A threonine flanked by valine and proline, offering both a methyl group and a hydroxyl, marked the binding site on endoribonuclease L-PSP from Pseudomonadota. The site was made of loops, and the binder was a helical miniprotein of 67 residues. Nothing was measured in a laboratory: every structure was computed, and every effect was judged from the predicted interface.

Target sequence: MTETSHVALQCITAPNVPPPAGHYSHAVKTDNWVFVSGVLPVTVTPEADFAAQTEAALRQCQQILAAAGCGWPQVAQCTAYIVGITHWPVFNQLYAHYLQHHKPARAVVRVPALHHGYLIEIQLTAVVTSPQSPPLAERHRES

Starting binder: SPDLTPEEKAFVIRTARALYEYVEWYLKQGRLDKEDIRLIRKVVAGEPLTMAESRRLYRRFKKLDAQ

The predicted pose of the binder on its target:
């Protein structure tokens, strides 16, 4: 066995998203996996209505994905934590607008509270895949 | 002018604590100025604000969400 590798972790910071306010990265990339930290909508106040907070969180997510070299179509899993049962339909509407026809694995979890009194937090996992390669052909150039 | 209601005071305190670690980003965006940041730091440090200072932060924070 000649293959011995150590999988490197690349910490991602998105330049136009508020920097992490603690001991974490916006995202961590390893191989083709991207793990996005939970995003609170800190570009608005905790008193912004739920729609404004959701849009702010989704925009931050979008910018973090872009900094990691991907976008919404590469999201494999999304977990959204929401405060307030009545907010579910608004989340679904805004989420679908950003995801378009892409339907990743999803959980929407109602929680009693989030940090600083925010109403939503979104955590993502994405997969950065190469464009589909053609099947390997027997016509390799050998030398 | 009347003092802030208890709910409005709670809003100012909660918002200052939420935004405190992001004030430099907000400053670069032109959405907060240096006086706002000084007042946010006072709130987080537990120092009292004057009535005028409290009203300034209240109005500033409400304006952030309108943008």
């Amino acid at each position: 066995m000649t293959e011995t590798s150590h999988v490197a972790l690349q910490c991602i910071t998105a330049p136009n998203v508020p920097p992490p306010a603690g001991h974490y990265s916006h995202a961590v990339k390893t191989d083709n996996w991207v793990f996005v930290s939970g995003v609170l909508p800190v570009t608005v106040t905790p008193e912004a209505d739920f729609a404004a907070q959701t849009e702010a969180a989704l925009r931050q997510c979008q910018q973090i994905l872009a900094a990691a070299g991907c976008g919404w179509p590469q999201v494999a899993q999304c977990t959204a934590y929401i405060v307030g049962i009545t907010h579910w339909p608004v989340f679904n509407q805004l989420y679908a607008h950003y995801l378009q026809h892409h339907k990743p694995a999803r959980a929407v979890v109602r929680v009693p509270a989030l940090h600083h009194g925010y109403l939503i937090e979104i955590q993502l996992t994405a997969v950065v895949t190469s464009p589909q390669s053609p099947p390997l052909a027997e016509r390799h150039r050998e030398s | 002018s009347p003092d802030l209601t208890p709910e409005e005071k709670a809003f100012v305190i909660r918002t200052a604590r939420a935004l405190y670690e992001y004030v430099e980003w907000y400053l670069k965006q032109g959405r907060l100025d240096k006086e706002d940041i000084r007042l946010i730091r006072k709130v987080v440090a537990g120092e009292p604000l004057t009535m005028a200072e409290s009203r300034r932060l209240y109005r500033r924070f409400k304006k952030l969400d309108a943008q």

The binder's first helix lay against that threonine, Thr45, and the target's Pro46, Glu47, His116 and Tyr118. Binder residues Tyr22, Trp25 and Tyr26 met the target loops around Pro18 and Thr43, while the fourth helix also reached Thr45. Each step was compared with the parent, the best design up to that point.

## Step 1: Position 65

Asparagine in place of Asp65, in the binder's fourth helix, was predicted to be beneficial. The amide kept the hydrogen bonds to the side chain and backbone of target Thr45 and still touched Ala48, although the bond to the Ala48 backbone disappeared. A neutral group may have been easier to bury here than a carboxylate. Asn65 was carried forward.

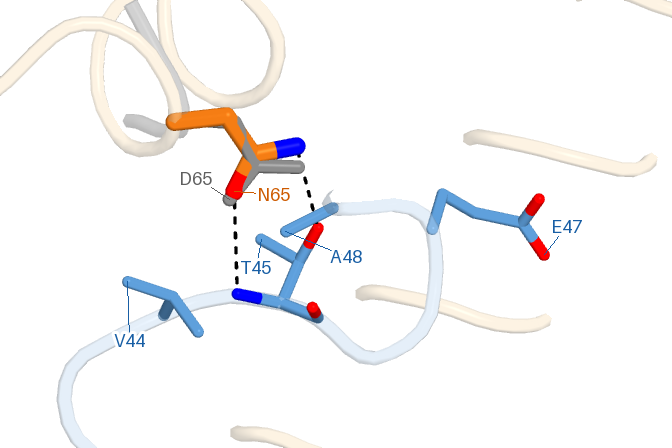
Asparagine (orange) in place of binder Asp65 (gray), with target Val44, Thr45, Glu47 and Ala48 in blue. Throughout, dashed lines are the polar contacts of just the one model drawn; only those that persist from model to model count as bonds in the text.

## Step 2: Positions 19 and 21

With isoleucine in place of both Leu19 and Glu21 of the binder, the predicted effect was strongly negative. Leu19, in the first helix, had grazed target Val42, Val44, Thr45 and Tyr118, whereas Ile19 brushed only Tyr118. Binder Tyr26 also lost its hydrogen bond to the target's Val44 backbone. Loop position 21 still met target Ala21, so the contacts pointed toward position 19, although this pair could not establish the cause.

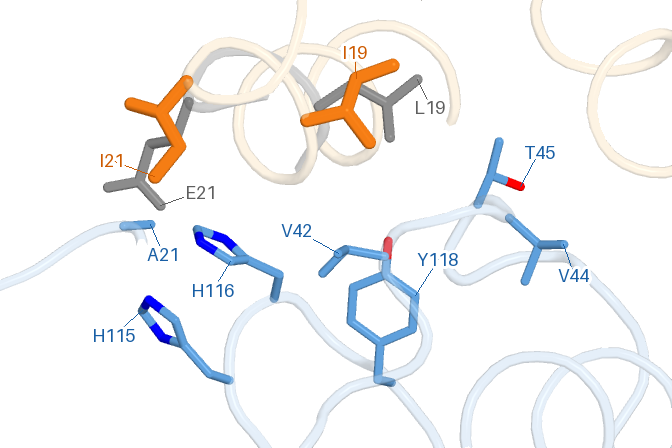
Isoleucine in place of binder Leu19 and Glu21, near target Ala21, Val42, Val44, Thr45 and Tyr118.

## Step 3: Positions 21 and 22

Tryptophan in place of Glu21 and isoleucine in place of Tyr22, both in a binder loop, were together predicted to be highly deleterious. Trp21 remained against target Ala21, while Ile22 kept target Pro18 and Val42 but exchanged Ala21 for Pro19. New contacts from binder Arg14 and Ala18 did not compensate. Aromatic rings stack well against proline, so losing the tyrosine was one plausible cause.

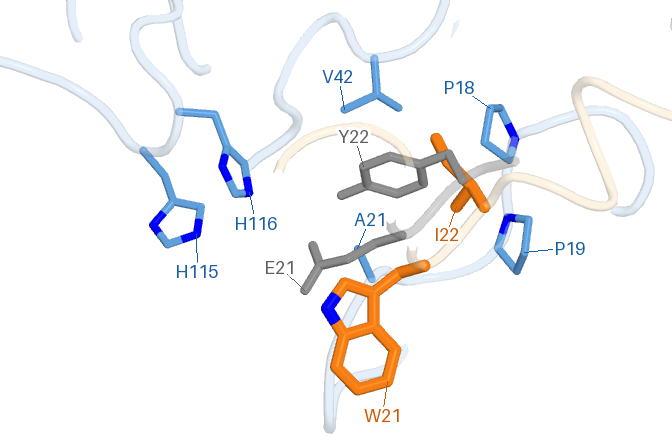
Tryptophan in place of binder Glu21 and isoleucine in place of Tyr22, with target Pro18, Pro19, Ala21 and Val42.

## Step 4: Position 25

Threonine in place of Trp25, in the binder's second helix, had a large negative predicted effect. The indole had rested against target Pro18 and Thr43 and formed a hydrogen bond to the Asn16 backbone. Without it, the binder could not be placed reliably. Threonine was probably too small to bridge the two target loops.

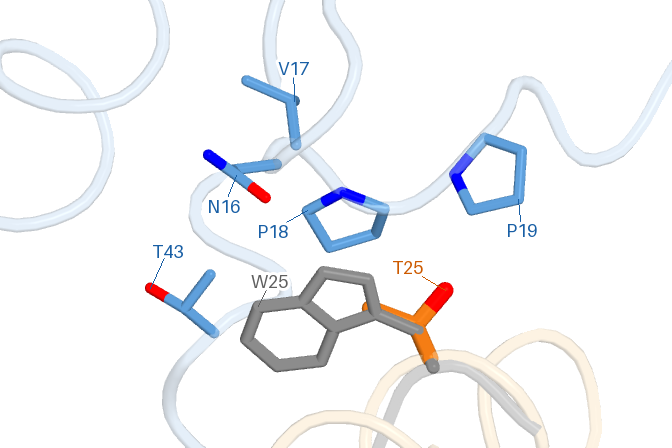
Threonine in place of binder Trp25, overlaid on the parent's pose beside target Asn16, Pro18 and Thr43.

## Step 5: Position 18

Serine in place of Ala18, in the binder's first helix, was predicted to be strongly deleterious. Alanine had nestled against target Pro46 and His116, and serine retained only His116. The added hydroxyl was presumably a poor fit for a snug spot between rings, where it would shed water without gaining a hydrogen bond.

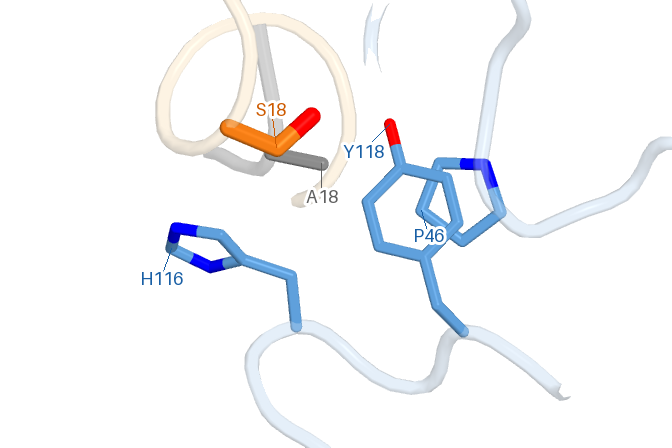
Serine in place of binder Ala18, with target Pro46, His116 and Tyr118.

## Step 6: Positions 22 and 25

The binder received leucine in place of Tyr22 and valine in place of Trp25, and the predicted effect was sharply negative. The parent's rings had together covered target Pro18, Ala21, Val42 and Thr43, but the variant had no dependable modelled position. Both new residues were hydrophobic, which suggested that size and shape mattered too.

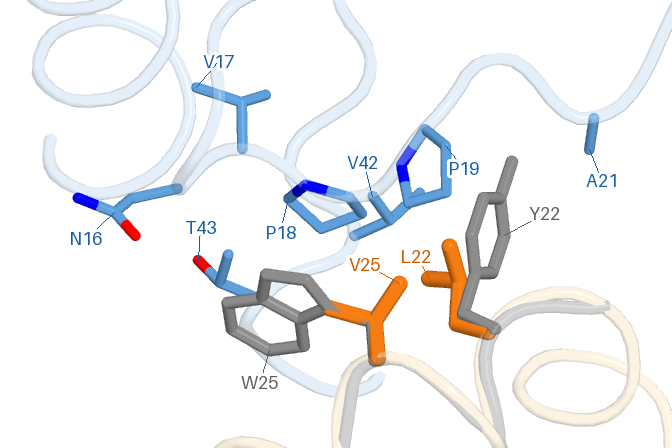
Leucine in place of binder Tyr22 and valine in place of Trp25, overlaid on the parent's pose near target Pro18, Ala21, Val42 and Thr43.

## Step 7: Positions 17 and 19

Glycine in place of binder Arg17, combined with valine in place of Leu19, was predicted to be deleterious. Position 17 still skimmed target His116, but Val19 kept only a faint contact with target Thr45, and binder Tyr26 lost its bond to the target's Val44 backbone. Both incoming residues favor helices less than those they replaced, so either could have unsettled the first helix.

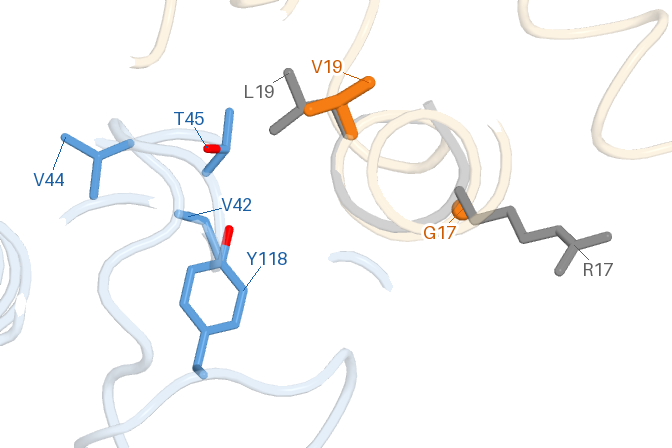
Glycine in place of binder Arg17 and valine in place of Leu19, with target Val42, Val44, Thr45 and Tyr118.

## Step 8: Positions 21 and 31

The predicted effect of leucine in place of binder Glu21 and serine in place of Arg31 was negative. Leu21 stayed against target Ala21. Arg31 had reached from a loop to hydrogen-bond with the target's Thr43 backbone, whereas the short serine made no lasting contact. Binder Tyr26 again lost its bond to target Val44. The two replacements' contributions could not be separated.

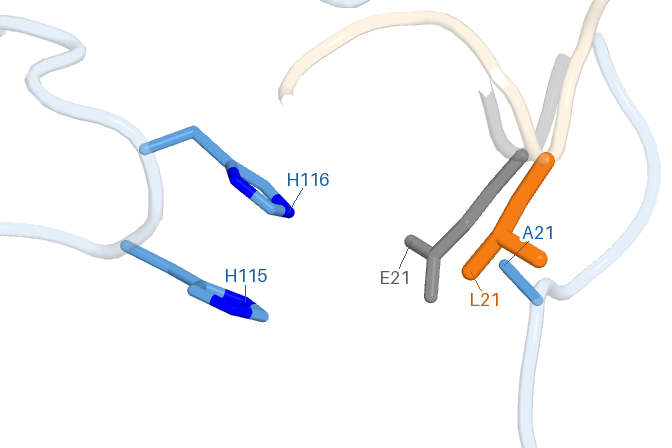
Leucine in place of binder Glu21, with target Ala21, His115 and His116.

## Step 9: Position 11

Lysine in place of Phe11, in the binder's first helix, had a positive predicted effect. Both side chains lay against target Glu47. No salt bridge appeared for the lysine, but a flexible, positively charged residue probably suited this acidic neighbor better than a phenyl ring did. Lys11 joined Asn65 in the parent.

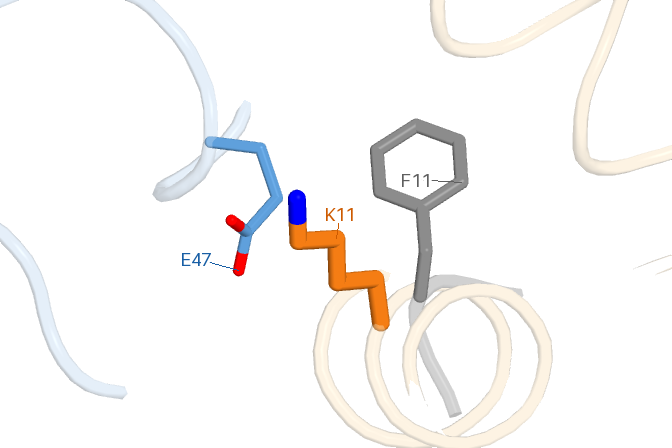
Lysine in place of binder Phe11, beside target Glu47.

## Step 10: Position 19

On its own, isoleucine in place of binder Leu19 was predicted to be highly deleterious. Leucine's light contacts vanished and the binder shifted. Its Trp25 lost hold of target Asn16 and Val17, and its Tyr26 lost the bond to target Val44. Branching next to the backbone may have disturbed the seating of these aromatics, a reading consistent with steps 2 and 7.

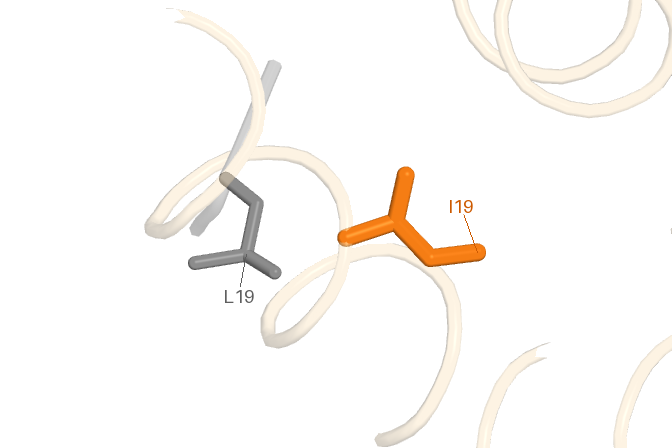
Isoleucine in place of binder Leu19, with the parent overlaid on the new pose and no target residue near enough to draw.

## Step 11: Positions 19 and 22

For proline in place of binder Leu19 and isoleucine in place of Tyr22, the predicted effect was strongly negative. No reliable arrangement of the complex emerged. Proline lacks the backbone hydrogen that helices use and may have distorted the first helix, while isoleucine removed the ring that had met target Pro18, Ala21 and Val42.

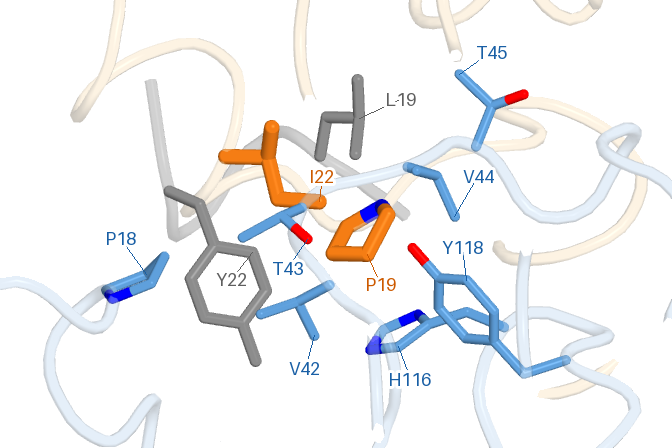
Proline in place of binder Leu19 and isoleucine in place of Tyr22, with target Pro18, Val42, Thr45 and Tyr118.

## Step 12: Positions 15 and 65

Phenylalanine in place of binder Thr15 and tryptophan in place of Asn65 were predicted to be severely deleterious as a pair. Both parent residues had touched target Thr45, with Asn65 also hydrogen-bonding to it. The variant could not be positioned with confidence, perhaps because two large rings crowded the threonine.

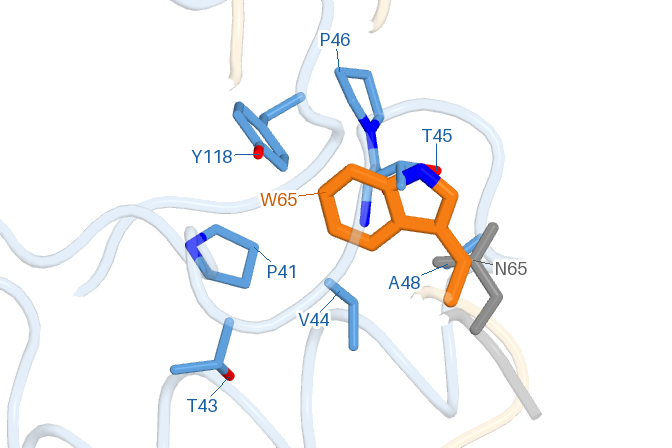
Tryptophan in place of binder Asn65, overlaid on the parent's pose near target Val44, Thr45, Pro46 and Ala48.

## Step 13: Position 64

A large negative effect was predicted for tyrosine in place of Leu64, in the binder's fourth helix. Leucine had leaned on target Thr45, but tyrosine found no stable contact. Neighboring Asn65 lost its bond to the target's Thr45 backbone, and binder Trp25 parted from target Asn16 and Val17. The larger ring seemed to disturb the fit well beyond its own position.

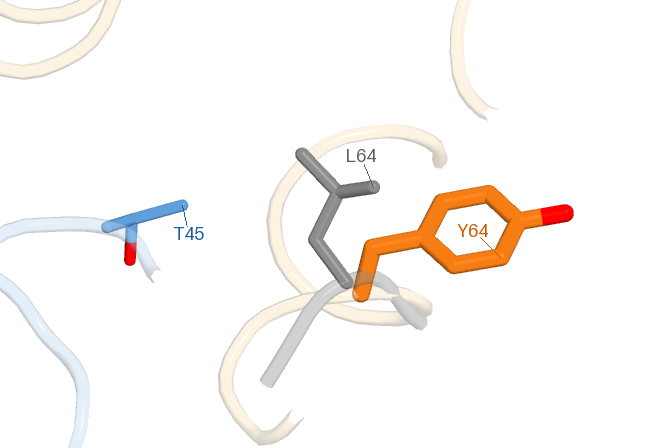
Tyrosine in place of binder Leu64, with target Thr45.

## Step 14: Positions 21 and 64

Proline in place of binder Glu21, together with isoleucine in place of Leu64, was predicted to be beneficial. The contacts did not explain this, since Pro21 still met target Ala21 and Ile64 still met target Thr45. Proline may have stiffened the loop, or isoleucine may have fitted better, but neither was tested alone. Both passed into the parent.

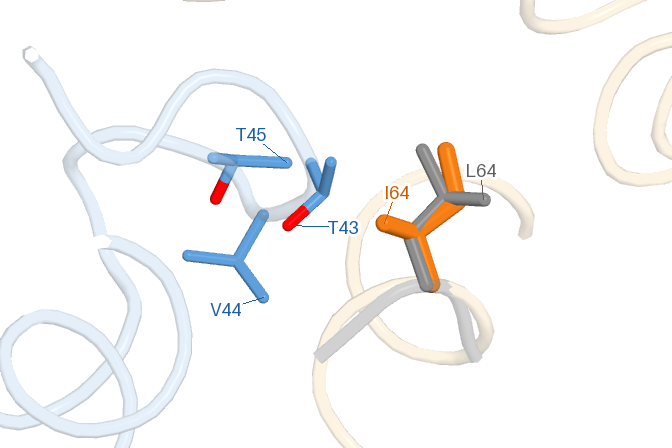
Isoleucine in place of binder Leu64, with target Thr43, Val44 and Thr45.

## Step 15: Positions 15 and 32

With serine in place of binder Thr15 and methionine in place of Leu32, the predicted effect was positive. Ser15 remained against target Thr45, and loop position 32 had no persistent target contact before or after. Binder Ala18 gained contact with target Tyr118, and binder Leu19 settled onto Thr45. In exchange, binder Trp25 lost its bond to target Asn16, and binder Ile64 left Thr45. The smaller serine may have let the first helix sit closer, though methionine could also have contributed. Both were retained.

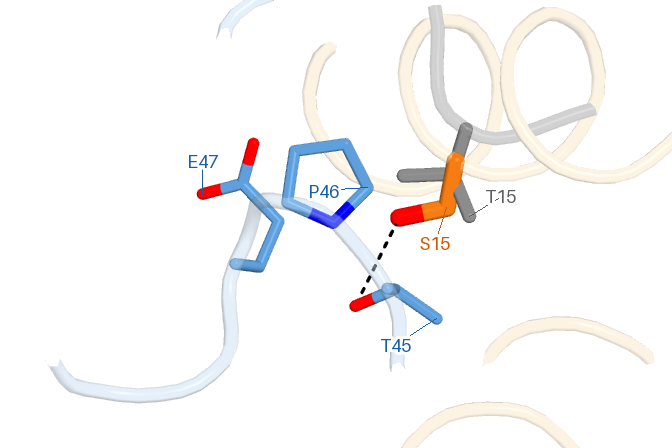
Serine in place of binder Thr15, with target Thr45, Pro46 and Glu47.

## Step 16: Positions 14 and 34

Lysine in place of binder Arg14 and glutamate in place of Lys34 were predicted to be neutral in combination. Lys14 preserved the salt bridge to target Glu47 and added contacts with Pro46 and Gly117. Position 34, in the third helix, engaged the target in neither form. Either positive side chain appeared adequate at position 14, and the parent was unchanged.

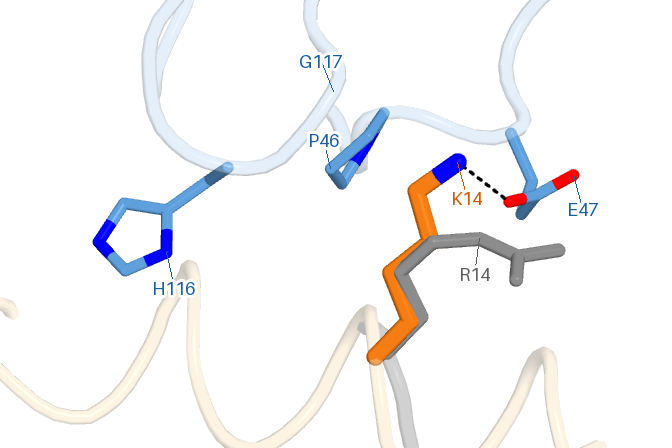
Lysine in place of binder Arg14, with target Pro46, Glu47, His116 and Gly117.

## Step 17: Positions 17 and 65

Asparagine in place of binder Arg17, with tryptophan in place of Asn65, had a strongly negative predicted effect. Position 17 still only grazed target His116. Trp65 lay across target Thr45, Glu47 and Ala48, and binder Ile64 regained Thr45, but the hydrogen bonds from position 65 were gone. Their loss was a likely cause, although tryptophan was never tested alone there.

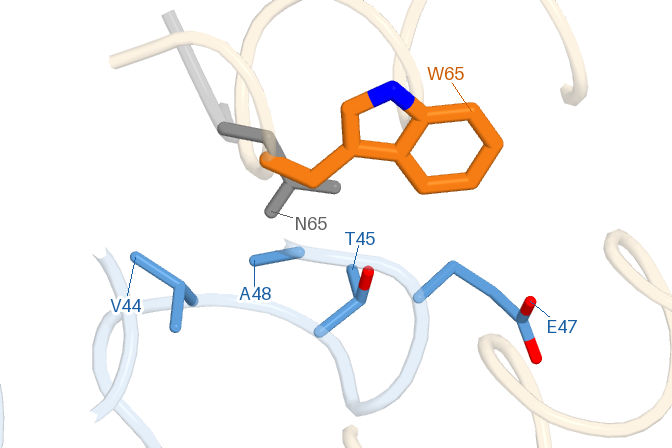
Tryptophan in place of binder Asn65, with target Val44, Thr45, Glu47 and Ala48.

## Step 18: Position 31

Lysine in place of binder Arg31 was predicted to be neutral, and the parent was kept. The hydrogen bond to the target's Thr43 backbone disappeared, and lysine made no regular contact instead. That bond therefore seemed dispensable, and its loss alone was unlikely to explain step 8.

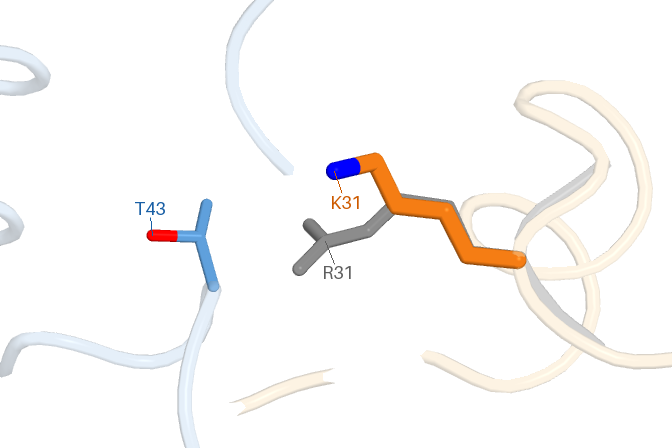
Lysine in place of binder Arg31, with target Thr43.

## The resulting design and the target's preferences

The best design came from step 15 and carried Lys11, Ser15, Pro21, Met32, Ile64 and Asn65. Its interface was modelled with confidence, and the predicted effect relative to the start was strongly positive.

Final binder: SPDLTPEEKAKVIRSARALYPYVEWYLKQGRMDKEDIRLIRKVVAGEPLTMAESRRLYRRFKKINAQ

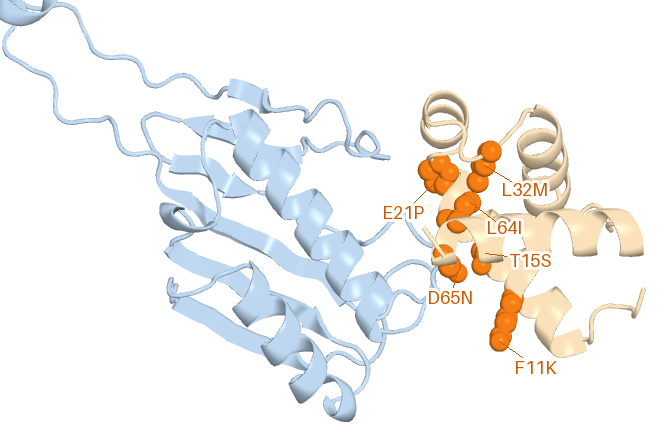
The whole final complex, with the target pale blue, the binder pale orange and side chains differing from the start as orange spheres.

Around target Thr45, the predictions favored modest binder side chains: a neutral, hydrogen-bonding asparagine at 65, serine or threonine at 15, and an aliphatic residue at 64. Beside target Glu47 they favored positive charge at binder positions 11 and 14. Against target Pro46, His116 and Tyr118, they preferred a small, nonpolar alanine at binder position 18.

The target loops around Pro18 and Thr43 were best served by the binder's aromatics: Trp25, Tyr22 (replaced only in pairs) and Tyr26, which was never varied but hydrogen-bonded to the target backbone at Val42 and Thr43. Leucine was preferred at binder position 19, and proline was accommodated at 21. The predictions argued against shrinking the rings at 22 and 25, adding a hydroxyl at 18, putting a β-branched residue or proline at 19, and bringing bulky aromatics up to target Thr45.